# Fitting an antibody to the helices of a cold-shock protein

The surface we will be looking at was mostly helical, with acidic side chains arranged around a hydrophobic patch. It belonged to a cold-shock protein from Actinomycetes, and the binder covering it was an antibody Fv.

The target sequence: MPTGRVKWYDVEKGFGFLSQDEGEDVYVRSSALPKGVEALKPGQRVEFGMAAGRRGPQALSLKLLEPPPSVRGGQARKEPAAHPRQAPDDLHGMIEDMITLLEAKVQPDLRRGKYPDRKTAQRIAEVVRGVARELDQ

The starting binder: VH: QVQLVQSGAEVKKPGSSVKVSCKASGYTFTDYAMSWVRQAPGQGLEWIGGIRPDTGSTNYNAKFQGRVTITVDKSTTTAYMELSSLRSEDTAVYFCARGRSNYKRDLELVWGQGTTVTVSS VL: DIQMTQSPSSLSASVGDRVTITCKASQSVIFLVAWYQQKPGKAPKFLIYAAMLSASGVPDRFSGSGSGTDFTLTISSLQPEDFATYFCQQWEMGRWTFGQGTKLEIK

Predicted starting complex, target first:
């Protein structure tokens, strides 16, 4: 059976999309969710059947391979191997903070023809790499 | 001037509920998330949960899931936190705090004055 | 959930001393760490955000550093008004977790 991750799910609209390990994105409706599951969170690992639908492949009989993080303390968030995706609003805030950080701690020195001190530069580089990983999911 | 003004102190019996209000002024209420934090006597800060006033979307600390309800009234620019099935360990000062803007680059956190809730028999 | 562990839990220092308080996250929070000062009977006061950025009106003696899991708050020259409890906080993924606090006492 195909496996993948929840790309996004809108509880109010009752549908979302899954990313497959191989293949195109798969449409999922609330009717395909397991009993007792009312919502999906981005990054949750899932196993599902597929059928052709009007909008391309559609998921059938979804099975969660990990507990939902919002319901019962999702363990996947604690391990690097299953790195959960930031919600768009949280990623927006992270990007805003990074821009402010670069403007405050890097740009003033560069405008004066100087490099930031080594320790600051190393910390900023770690921040930029971390944010890049969040964007590249 | 941005202000968060909370309701007054409450004394409650175990098993009852408390609803604390937080009146916001001096900014566009729906642009900022609102969080609730408590501090038991002599202890650290504990996040309870938060709400986006524009969507009504909530996020709760698992410790309080099932006992807490956070709501807003956009017409009065007031946030509410209701905690049910009160126990003596729920005795604390409860704070509201304005979080990050959903629409603006504004990173100032603003705290309410706190509301003392005492749970005793 | 992410745990934030502060060190030390309490600290005594003299006016003019340099003080460093550390905070360790149980998993990476990249740089989404804030620091607060709280005096008895008062709400917390926002000092540092994004690990290294000063909030408005915060004296220059307060600075933050760190990324990933290890973060520090430094007071470069301790003043009498700096007697307080200090908390770190993370807010990655829209969730808030606080360190247990560091009580700073002035000798």
């Amino acid at each position: 059976m195909p496996t993948g991750r929840v790309k996004w799910y809108d509880v109010e609209k009752g549908f979302g999309f899954l990313s497959q390990d191989e293949g195109e994105d798969v449409y999922v409706r609330s009717s395909a969710l397991p009993k007792g599951v009312e919502a999906l969170k981005p990054g949750q690992r899932v196993e599902f059947g597929m059928a052709a639908g009007r909008r391309g492949p559609q998921a059938l009989s979804l099975k969660l391979l990990e507990p939902p993080p919002s319901v019962r303390g999702g363990q996947a968030r604690k391990e690097p191997a299953a790195h959960p995706r930031q919600a768009p609003d949280d990623l927006h805030g992270m990007i805003e903070d990074m821009i402010t950080l670069l403007e405050a701690k890097v740009q003033p020195d560069l405008r004066r023809g100087k490099y930031p001190d080594r320790k600051t530069a190393q910390r900023i580089a770690e921040v930029v790499r971390g944010v890049a990983r969040e964007l590249d999911q | 001037q941005v202000q968060l003004v909370q309701s007054g102190a409450e004394v409650k019996k175990p098993g009852s509920s408390v609803k604390v209000s937080c009146k916001a002024s001096g900014y566009t209420f729906t642009d900022y998330a609102m969080s609730w934090v408590r501090q038991a006597p002599g202890q650290g800060l504990e996040w309870i949960g938060g709400i986006r006033p524009d969507t009504g979307s909530t996020n709760y600390n698992a410790k309080f899931q099932g006992r807490v309800t956070i709501t807003v009234d956009k017409s009065t620019t007031t946030a509410y936190m209701e905690l049910s099935s009160l126990r003596s360990e729920d005795t604390a000062v409860y704070f509201c705090a304005r979080g990050r803007s959903n629409y603006k680059r504004d990173l100032e956190l603003v705290w309410g004055q706190g509301t003392t809730v005492t749970v005793s028999s | 959930d992410i745990q934030m562990t502060q060190s030390p839990s309490s600290l005594s220092a003299s006016v003019g001393d340099r003080v460093t308080i550390t905070c360790k996250a149980s998993q990476s929070v990249i740089f989404l760490v804030a620091w607060y000062q709280q005096k008895p009977g008062k709400a917390p006061k926002f000092l540092i955000y994004a690990a290294m950025l000063s909030a408005s009106g915060v004296p220059d003696r307060f600075s933050g550093s760190g990324s990933g899991t290890d973060f520090t708050l430094t007071i470069s020259s301790l003043q009498p008004e700096d007697f307080a409890t200090y908390f770190c906080q993370q807010w990655e993924m829209g969730r808030w977790t606080f360190g247990q606090g560091t009580k700073l006492e002035i000798k």

At the start, the heavy chain lay along target Asp89 to Glu103, while the light chain covered target Met94, Leu101, Val127 and their neighbours. I will label binder residues heavy or light, numbered sequentially along each chain rather than by an antibody scheme. All structures and effects on binding here were computed, not measured in a laboratory.

## 1. Light Glu92Arg

As a result of light Glu92Arg, predicted affinity increased. The glutamate in CDR-L3 had hydrogen-bonded to target Gln86, but it sat near another negative charge, target Glu134. Arginine formed a salt bridge with that residue, so the gain probably came from turning repulsion into attraction. This variant became the running best.

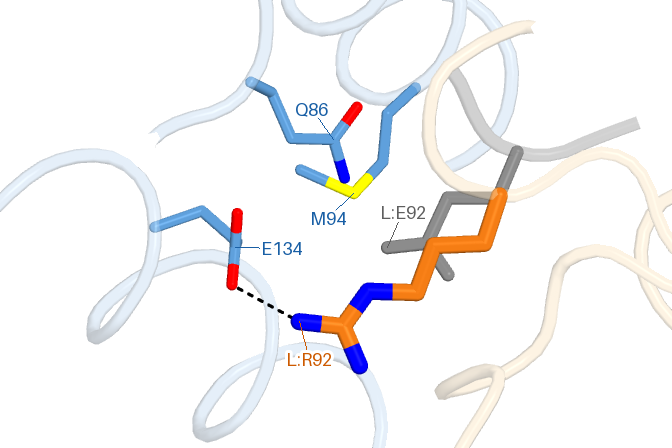
Light Glu92Arg, with the old side chain in gray, the new one in orange, and target Gln86, Met94 and Glu134 in blue. Throughout, dashed lines are the polar contacts of just the one model drawn; some don't hold up in repeat predictions, and the text doesn't count them.

## 2. Heavy Arg105Glu and Leu107Met

The verdict on heavy Arg105Glu with Leu107Met was reduced binding in the prediction. The CDR-H3 arginine had paired with target Glu96 and Glu103 and rested against target Ile99, while the leucine only grazed target Asp97. Neither replacement held a lasting contact. Placing an acid among acids was the likelier problem, though the substitutions were not tested separately.

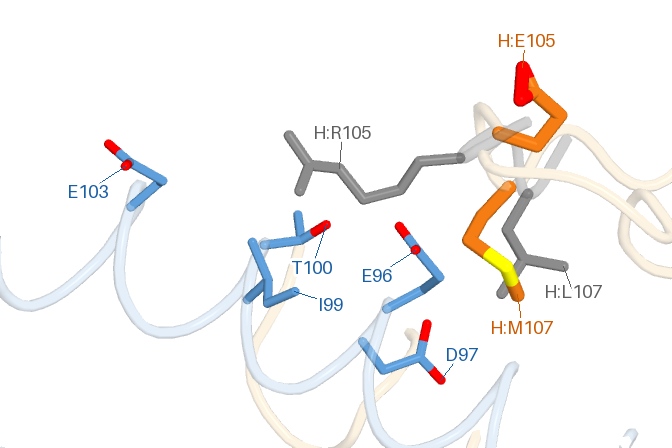
Heavy Arg105Glu and Leu107Met with target Glu96, Asp97, Ile99 and Glu103.

## 3. Heavy Arg105Ser and light Met52Leu

Next came heavy Arg105Ser with light Met52Leu: modelled binding worsened sharply. Serine could not supply the arginine's charge, and the CDR-L2 methionine had lain against target Leu101 and Arg123. The binder could no longer be placed reliably, so there were no new contacts to tell us which change mattered.

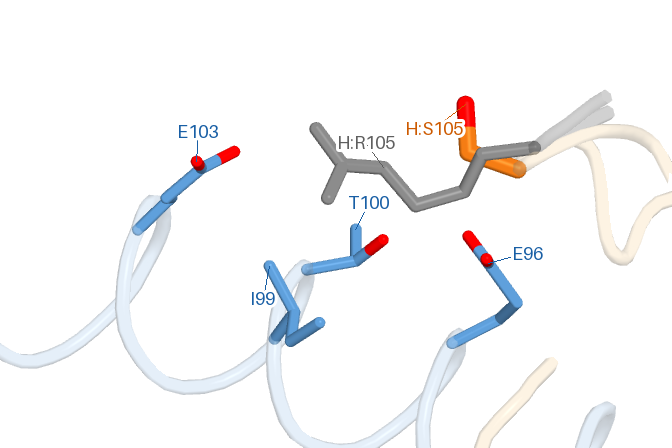
Heavy Arg105Ser, laid onto the earlier design's pose, with target Glu96, Ile99 and Glu103.

## 4. Heavy Arg100His and light Arg92Glu

Introducing heavy Arg100His and light Arg92Glu greatly lowered predicted affinity and left the binding geometry uncertain. Heavy Arg100, in CDR-H3, had bridged to target Asp97 and hydrogen-bonded to the backbone of target Gly93. Light Arg92 had paired with target Glu134. Together, the substitutions presumably stripped too much positive charge from a binder facing an acidic surface.

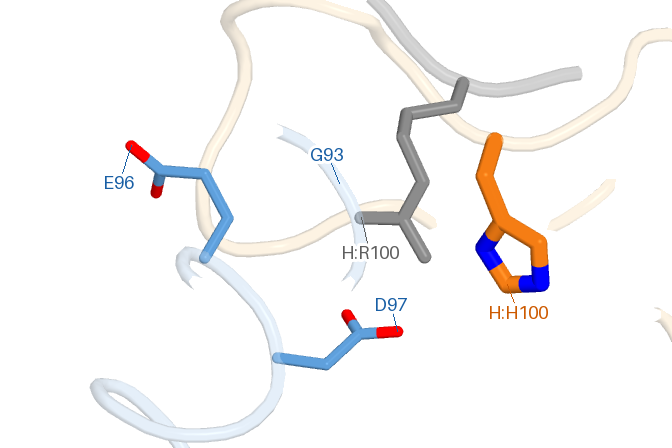
Heavy Arg100His with target Gly93, Glu96 and Asp97.

## 5. Heavy Asn102Thr and light Phe31Trp

With heavy Asn102Thr and light Phe31Trp, computed affinity fell steeply, and no dependable complex emerged. The CDR-H3 asparagine had only brushed target Asp89 and His92. The CDR-L1 phenylalanine, however, had nestled among target Met94, Asp97, Met98, Leu101, Val127 and Val131. Tryptophan may have been too bulky there, though the threonine could also have contributed.

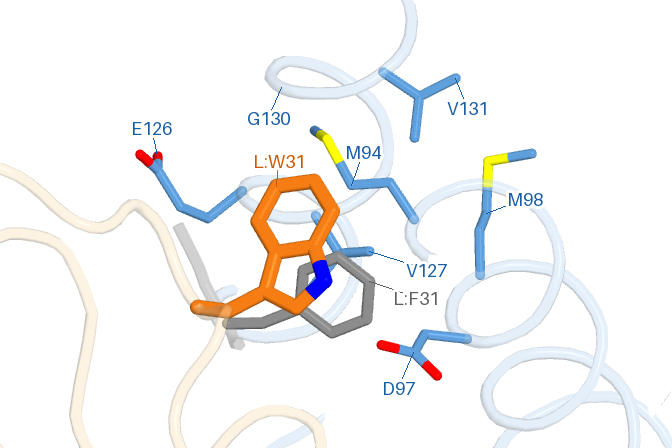
Light Phe31Trp with target Met94, Met98, Val127 and Val131.

## 6. Heavy Ser57Gly

The prediction for heavy Ser57Gly was essentially unchanged binding. Neither serine nor glycine at this CDR-H2 position engaged the target consistently, which probably explained the tolerance. The running best kept its serine.

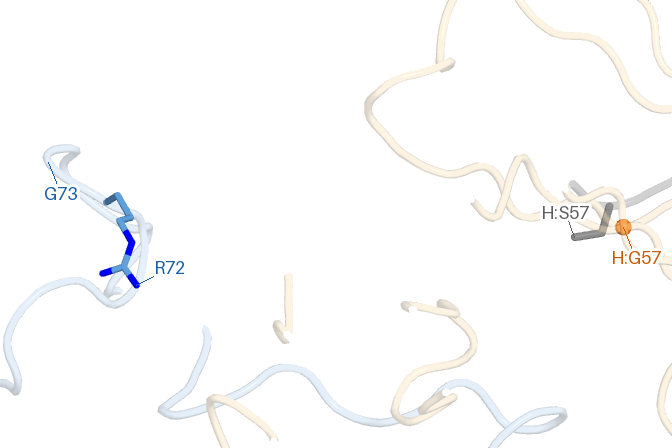
Heavy Ser57Gly with target Arg72 and Gly73.

## 7. Heavy Arg52Tyr

Consider heavy Arg52Tyr: modelled binding worsened. This CDR-H2 arginine had leaned on target Asp89 and formed a salt bridge with it. Tyrosine lay against target Arg85 instead, and the binder shifted on the surface. A neutral ring was apparently a poor exchange for the charge pair.

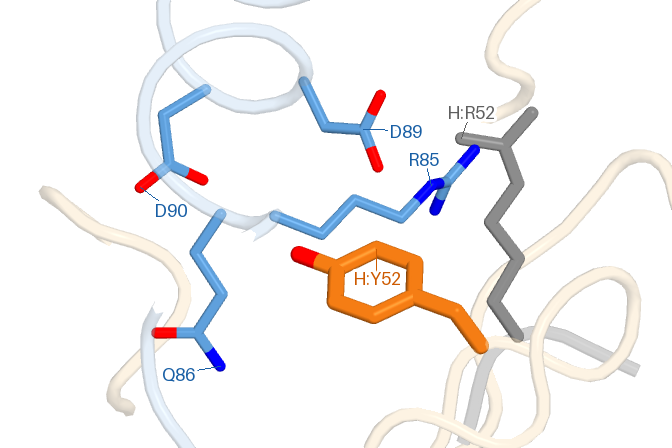
Heavy Arg52Tyr with target Arg85, Gln86, Asp89 and Asp90.

## 8. Light Phe31Asn

Introducing light Phe31Asn lowered expected affinity dramatically. The phenyl ring had occupied the hydrophobic patch around target Met94, Met98 and Val127, and with asparagine there was no convincing bound arrangement. A small polar amide was probably unable to cover those nonpolar side chains. Because this substitution came alone, we can assign the loss to this position.

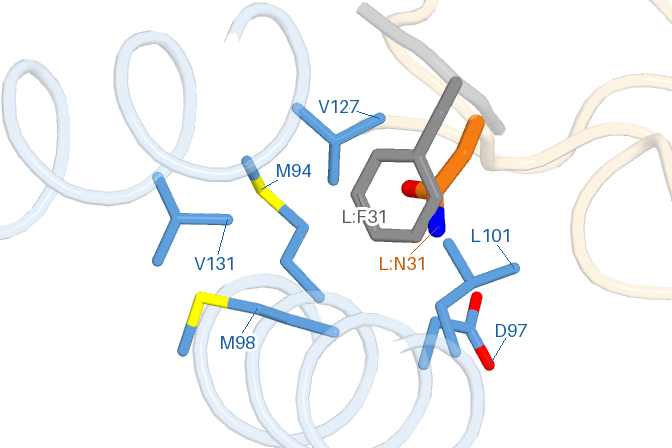
Light Phe31Asn with target Met94, Met98, Leu101, Val127 and Val131.

## 9. Heavy Thr58Asp and light Phe31Val

As a result of heavy Thr58Asp and light Phe31Val, predicted affinity decreased. Heavy position 58, in CDR-H2, had no stable contact before or after. Valine still touched target Asp97 and Val127 but no longer reached target Met94, Met98, Leu101 or Val131, suggesting that it was suitably hydrophobic but too small. New contacts elsewhere, including a hydrogen bond from heavy Asn102 to target Asp89, did not rescue the variant.

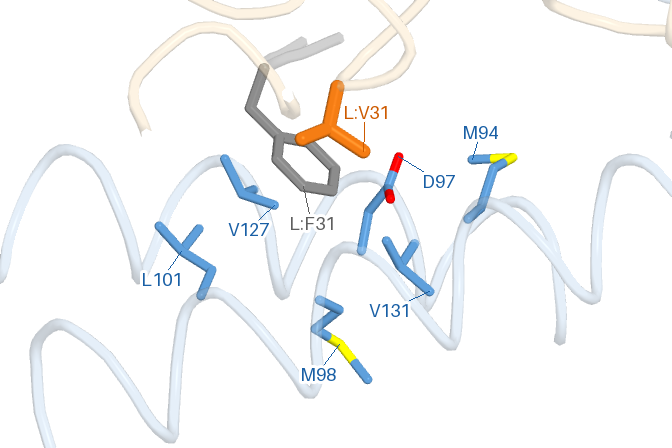
Light Phe31Val with target Met94, Asp97, Met98 and Val127.

## 10. Light Ala50Glu and Arg95Tyr

The verdict on light Ala50Glu with Arg95Tyr was greatly reduced predicted binding. The small CDR-L2 alanine had sat against target Asp97, and glutamate brought a negative charge into that same spot. Repulsion was a plausible cause. Light position 95 made no persistent contact either way, but losing its positive charge may have mattered too.

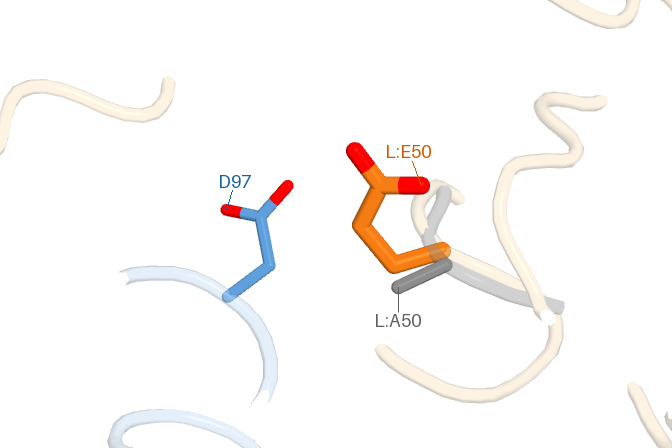
Light Ala50Glu beside target Asp97, with the old binder laid onto the new pose.

## 11. Heavy Arg105Tyr

Then came heavy Arg105Tyr on its own: computed binding became far worse, with no trustworthy placement of the binder. Tyrosine could not replace the salt bridges to target Glu96 and Glu103. Charge alone did not explain the size of the drop, however, since the variant with glutamate here had suffered less.

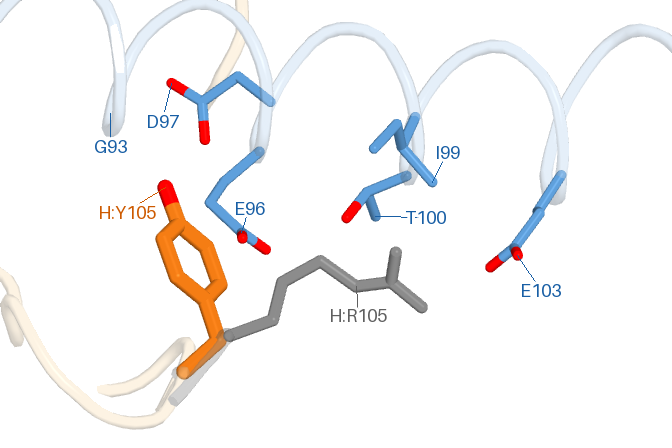
Heavy Arg105Tyr, laid onto the earlier design's pose, with target Glu96, Ile99, Thr100 and Glu103.

## 12. Heavy Arg100Pro and Arg105Ser

Putting heavy Arg100Pro and Arg105Ser into the binder severely lowered its predicted affinity. The arginines had engaged target Glu96, Asp97 and Glu103, and without them the complex could not be modelled with confidence. Lost charge pairing was a likely reason, and proline may also have distorted CDR-H3.

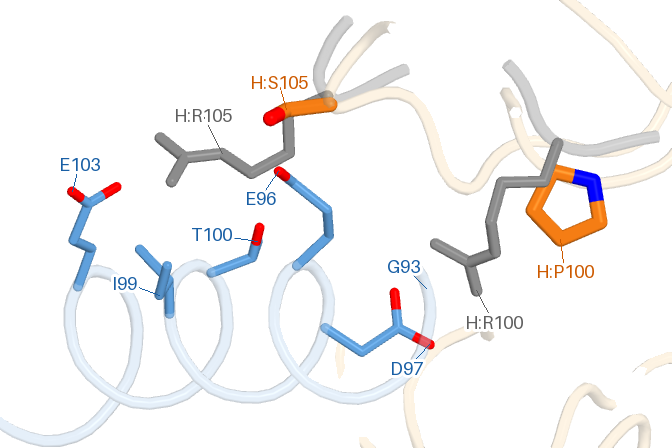
Heavy Arg100Pro and Arg105Ser, laid onto the earlier design's pose, with target Gly93, Glu96, Asp97 and Glu103.

## 13. Light Trp91Tyr and Met93Asn

As a result of light Trp91Tyr and Met93Asn, modelled affinity increased. In CDR-L3, tryptophan had scarcely reached target Asp97, whereas tyrosine hydrogen-bonded to it. Methionine had lain along target Pro84, Arg85 and Gln86, while asparagine only skimmed target Gln86 and Asp90. Heavy Arg100 also lost its hydrogen bond to target Gly93. The tyrosine's bond may have outweighed these losses, but neither substitution was isolated. Both entered the running best.

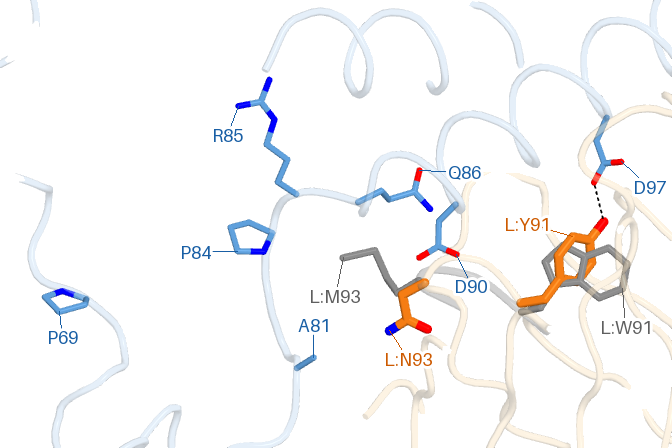
Light Trp91Tyr and Met93Asn with target Pro84, Arg85, Gln86, Asp90 and Asp97.

## 14. Light Ile30His

The computed verdict on light Ile30His was little change in binding. Histidine kept this CDR-L1 position's contacts with target Gly130 and Glu134, hydrogen-bonded to the latter and reached target Met94. Meanwhile, heavy Arg105 lost its salt bridge to target Glu96, so gains and losses perhaps cancelled. The substitution was not carried forward.

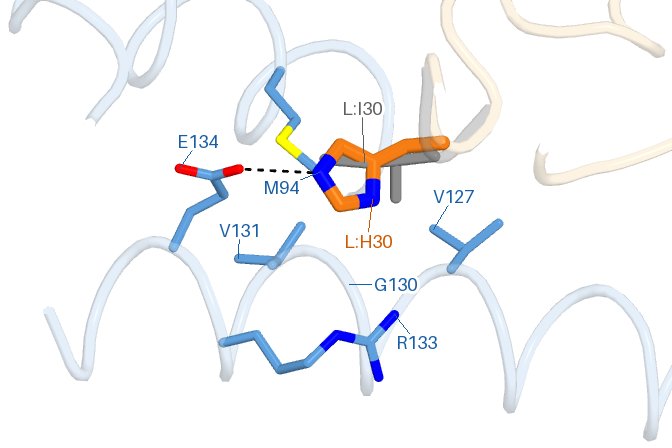
Light Ile30His with target Met94, Gly130 and Glu134.

## 15. Heavy Ser101Asp and Asn102Val

Turn to heavy Ser101Asp with Asn102Val: predicted binding worsened. The original CDR-H3 residues had lightly touched target His92. Their replacements made no consistent contact, and the binder moved. Such faint contacts hardly explained the decline, although an added acid may have been unwelcome near this surface.

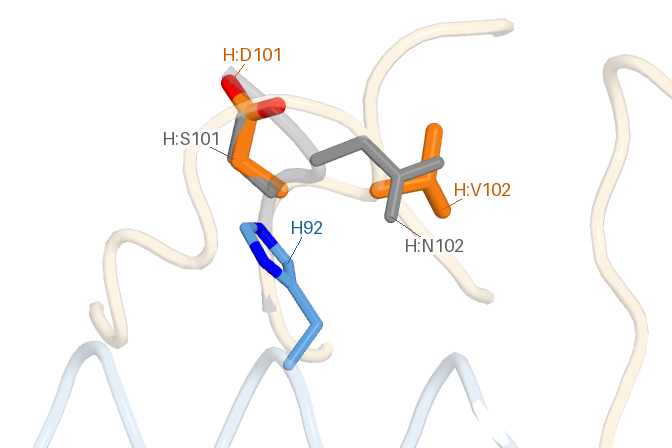
Heavy Ser101Asp and Asn102Val with target His92.

## 16. Heavy Asn102Tyr and light Arg92Lys

Introducing heavy Asn102Tyr and light Arg92Lys raised expected affinity. Where asparagine had grazed target His92, tyrosine settled against target Asp89. Lysine preserved the salt bridge to target Glu134 and the backbone hydrogen bond to target Gln86, and light Ile30 gained contact with target Val127. Added packing could have explained the improvement, but the credit belonged to the pair, and both were kept.

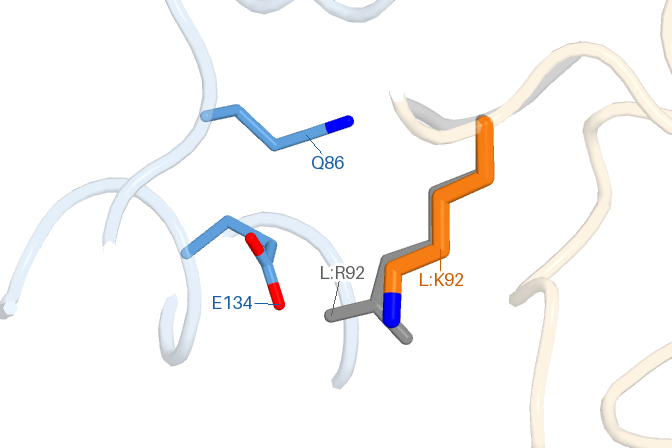
Light Arg92Lys with target Gln86 and Glu134, with the old binder laid onto the new pose.

## What this target asked of a binder

The best design overall was variant 16, which differed from the start by heavy Asn102Tyr and light Trp91Tyr, Glu92Lys and Met93Asn. It was predicted to bind far better than the start, and its interface was modelled with confidence.

Its sequence: VH: QVQLVQSGAEVKKPGSSVKVSCKASGYTFTDYAMSWVRQAPGQGLEWIGGIRPDTGSTNYNAKFQGRVTITVDKSTTTAYMELSSLRSEDTAVYFCARGRSYYKRDLELVWGQGTTVTVSS VL: DIQMTQSPSSLSASVGDRVTITCKASQSVIFLVAWYQQKPGKAPKFLIYAAMLSASGVPDRFSGSGSGTDFTLTISSLQPEDFATYFCQQYKNGRWTFGQGTKLEIK

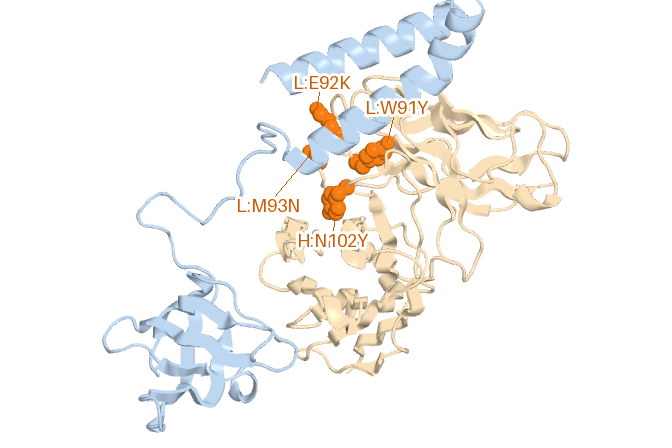
The whole final complex, with the target in pale blue, the binder in pale orange and the side chains that differ from the start as orange spheres.

So what should we take away? The predictions favored long, positively charged side chains opposite the target's acids: heavy Arg52 at target Asp89, heavy Arg100 at target Asp97, heavy Arg105 at target Glu96 and Glu103, and lysine or arginine at light 92 facing target Glu134.

In the hydrophobic patch they favored phenylalanine at light 31, supported by the nonpolar light Ile30, Leu32, Met52 and Leu53. Tyrosines at light 91 and heavy 102 added a hydrogen bond and packing, respectively, although each was tested only alongside another substitution.

They argued against removing those heavy-chain arginines, or making light 31 smaller, polar or possibly larger. They also disfavored an acid facing an acid, as at light 92 and probably at light 50, where a small alanine fitted against target Asp97.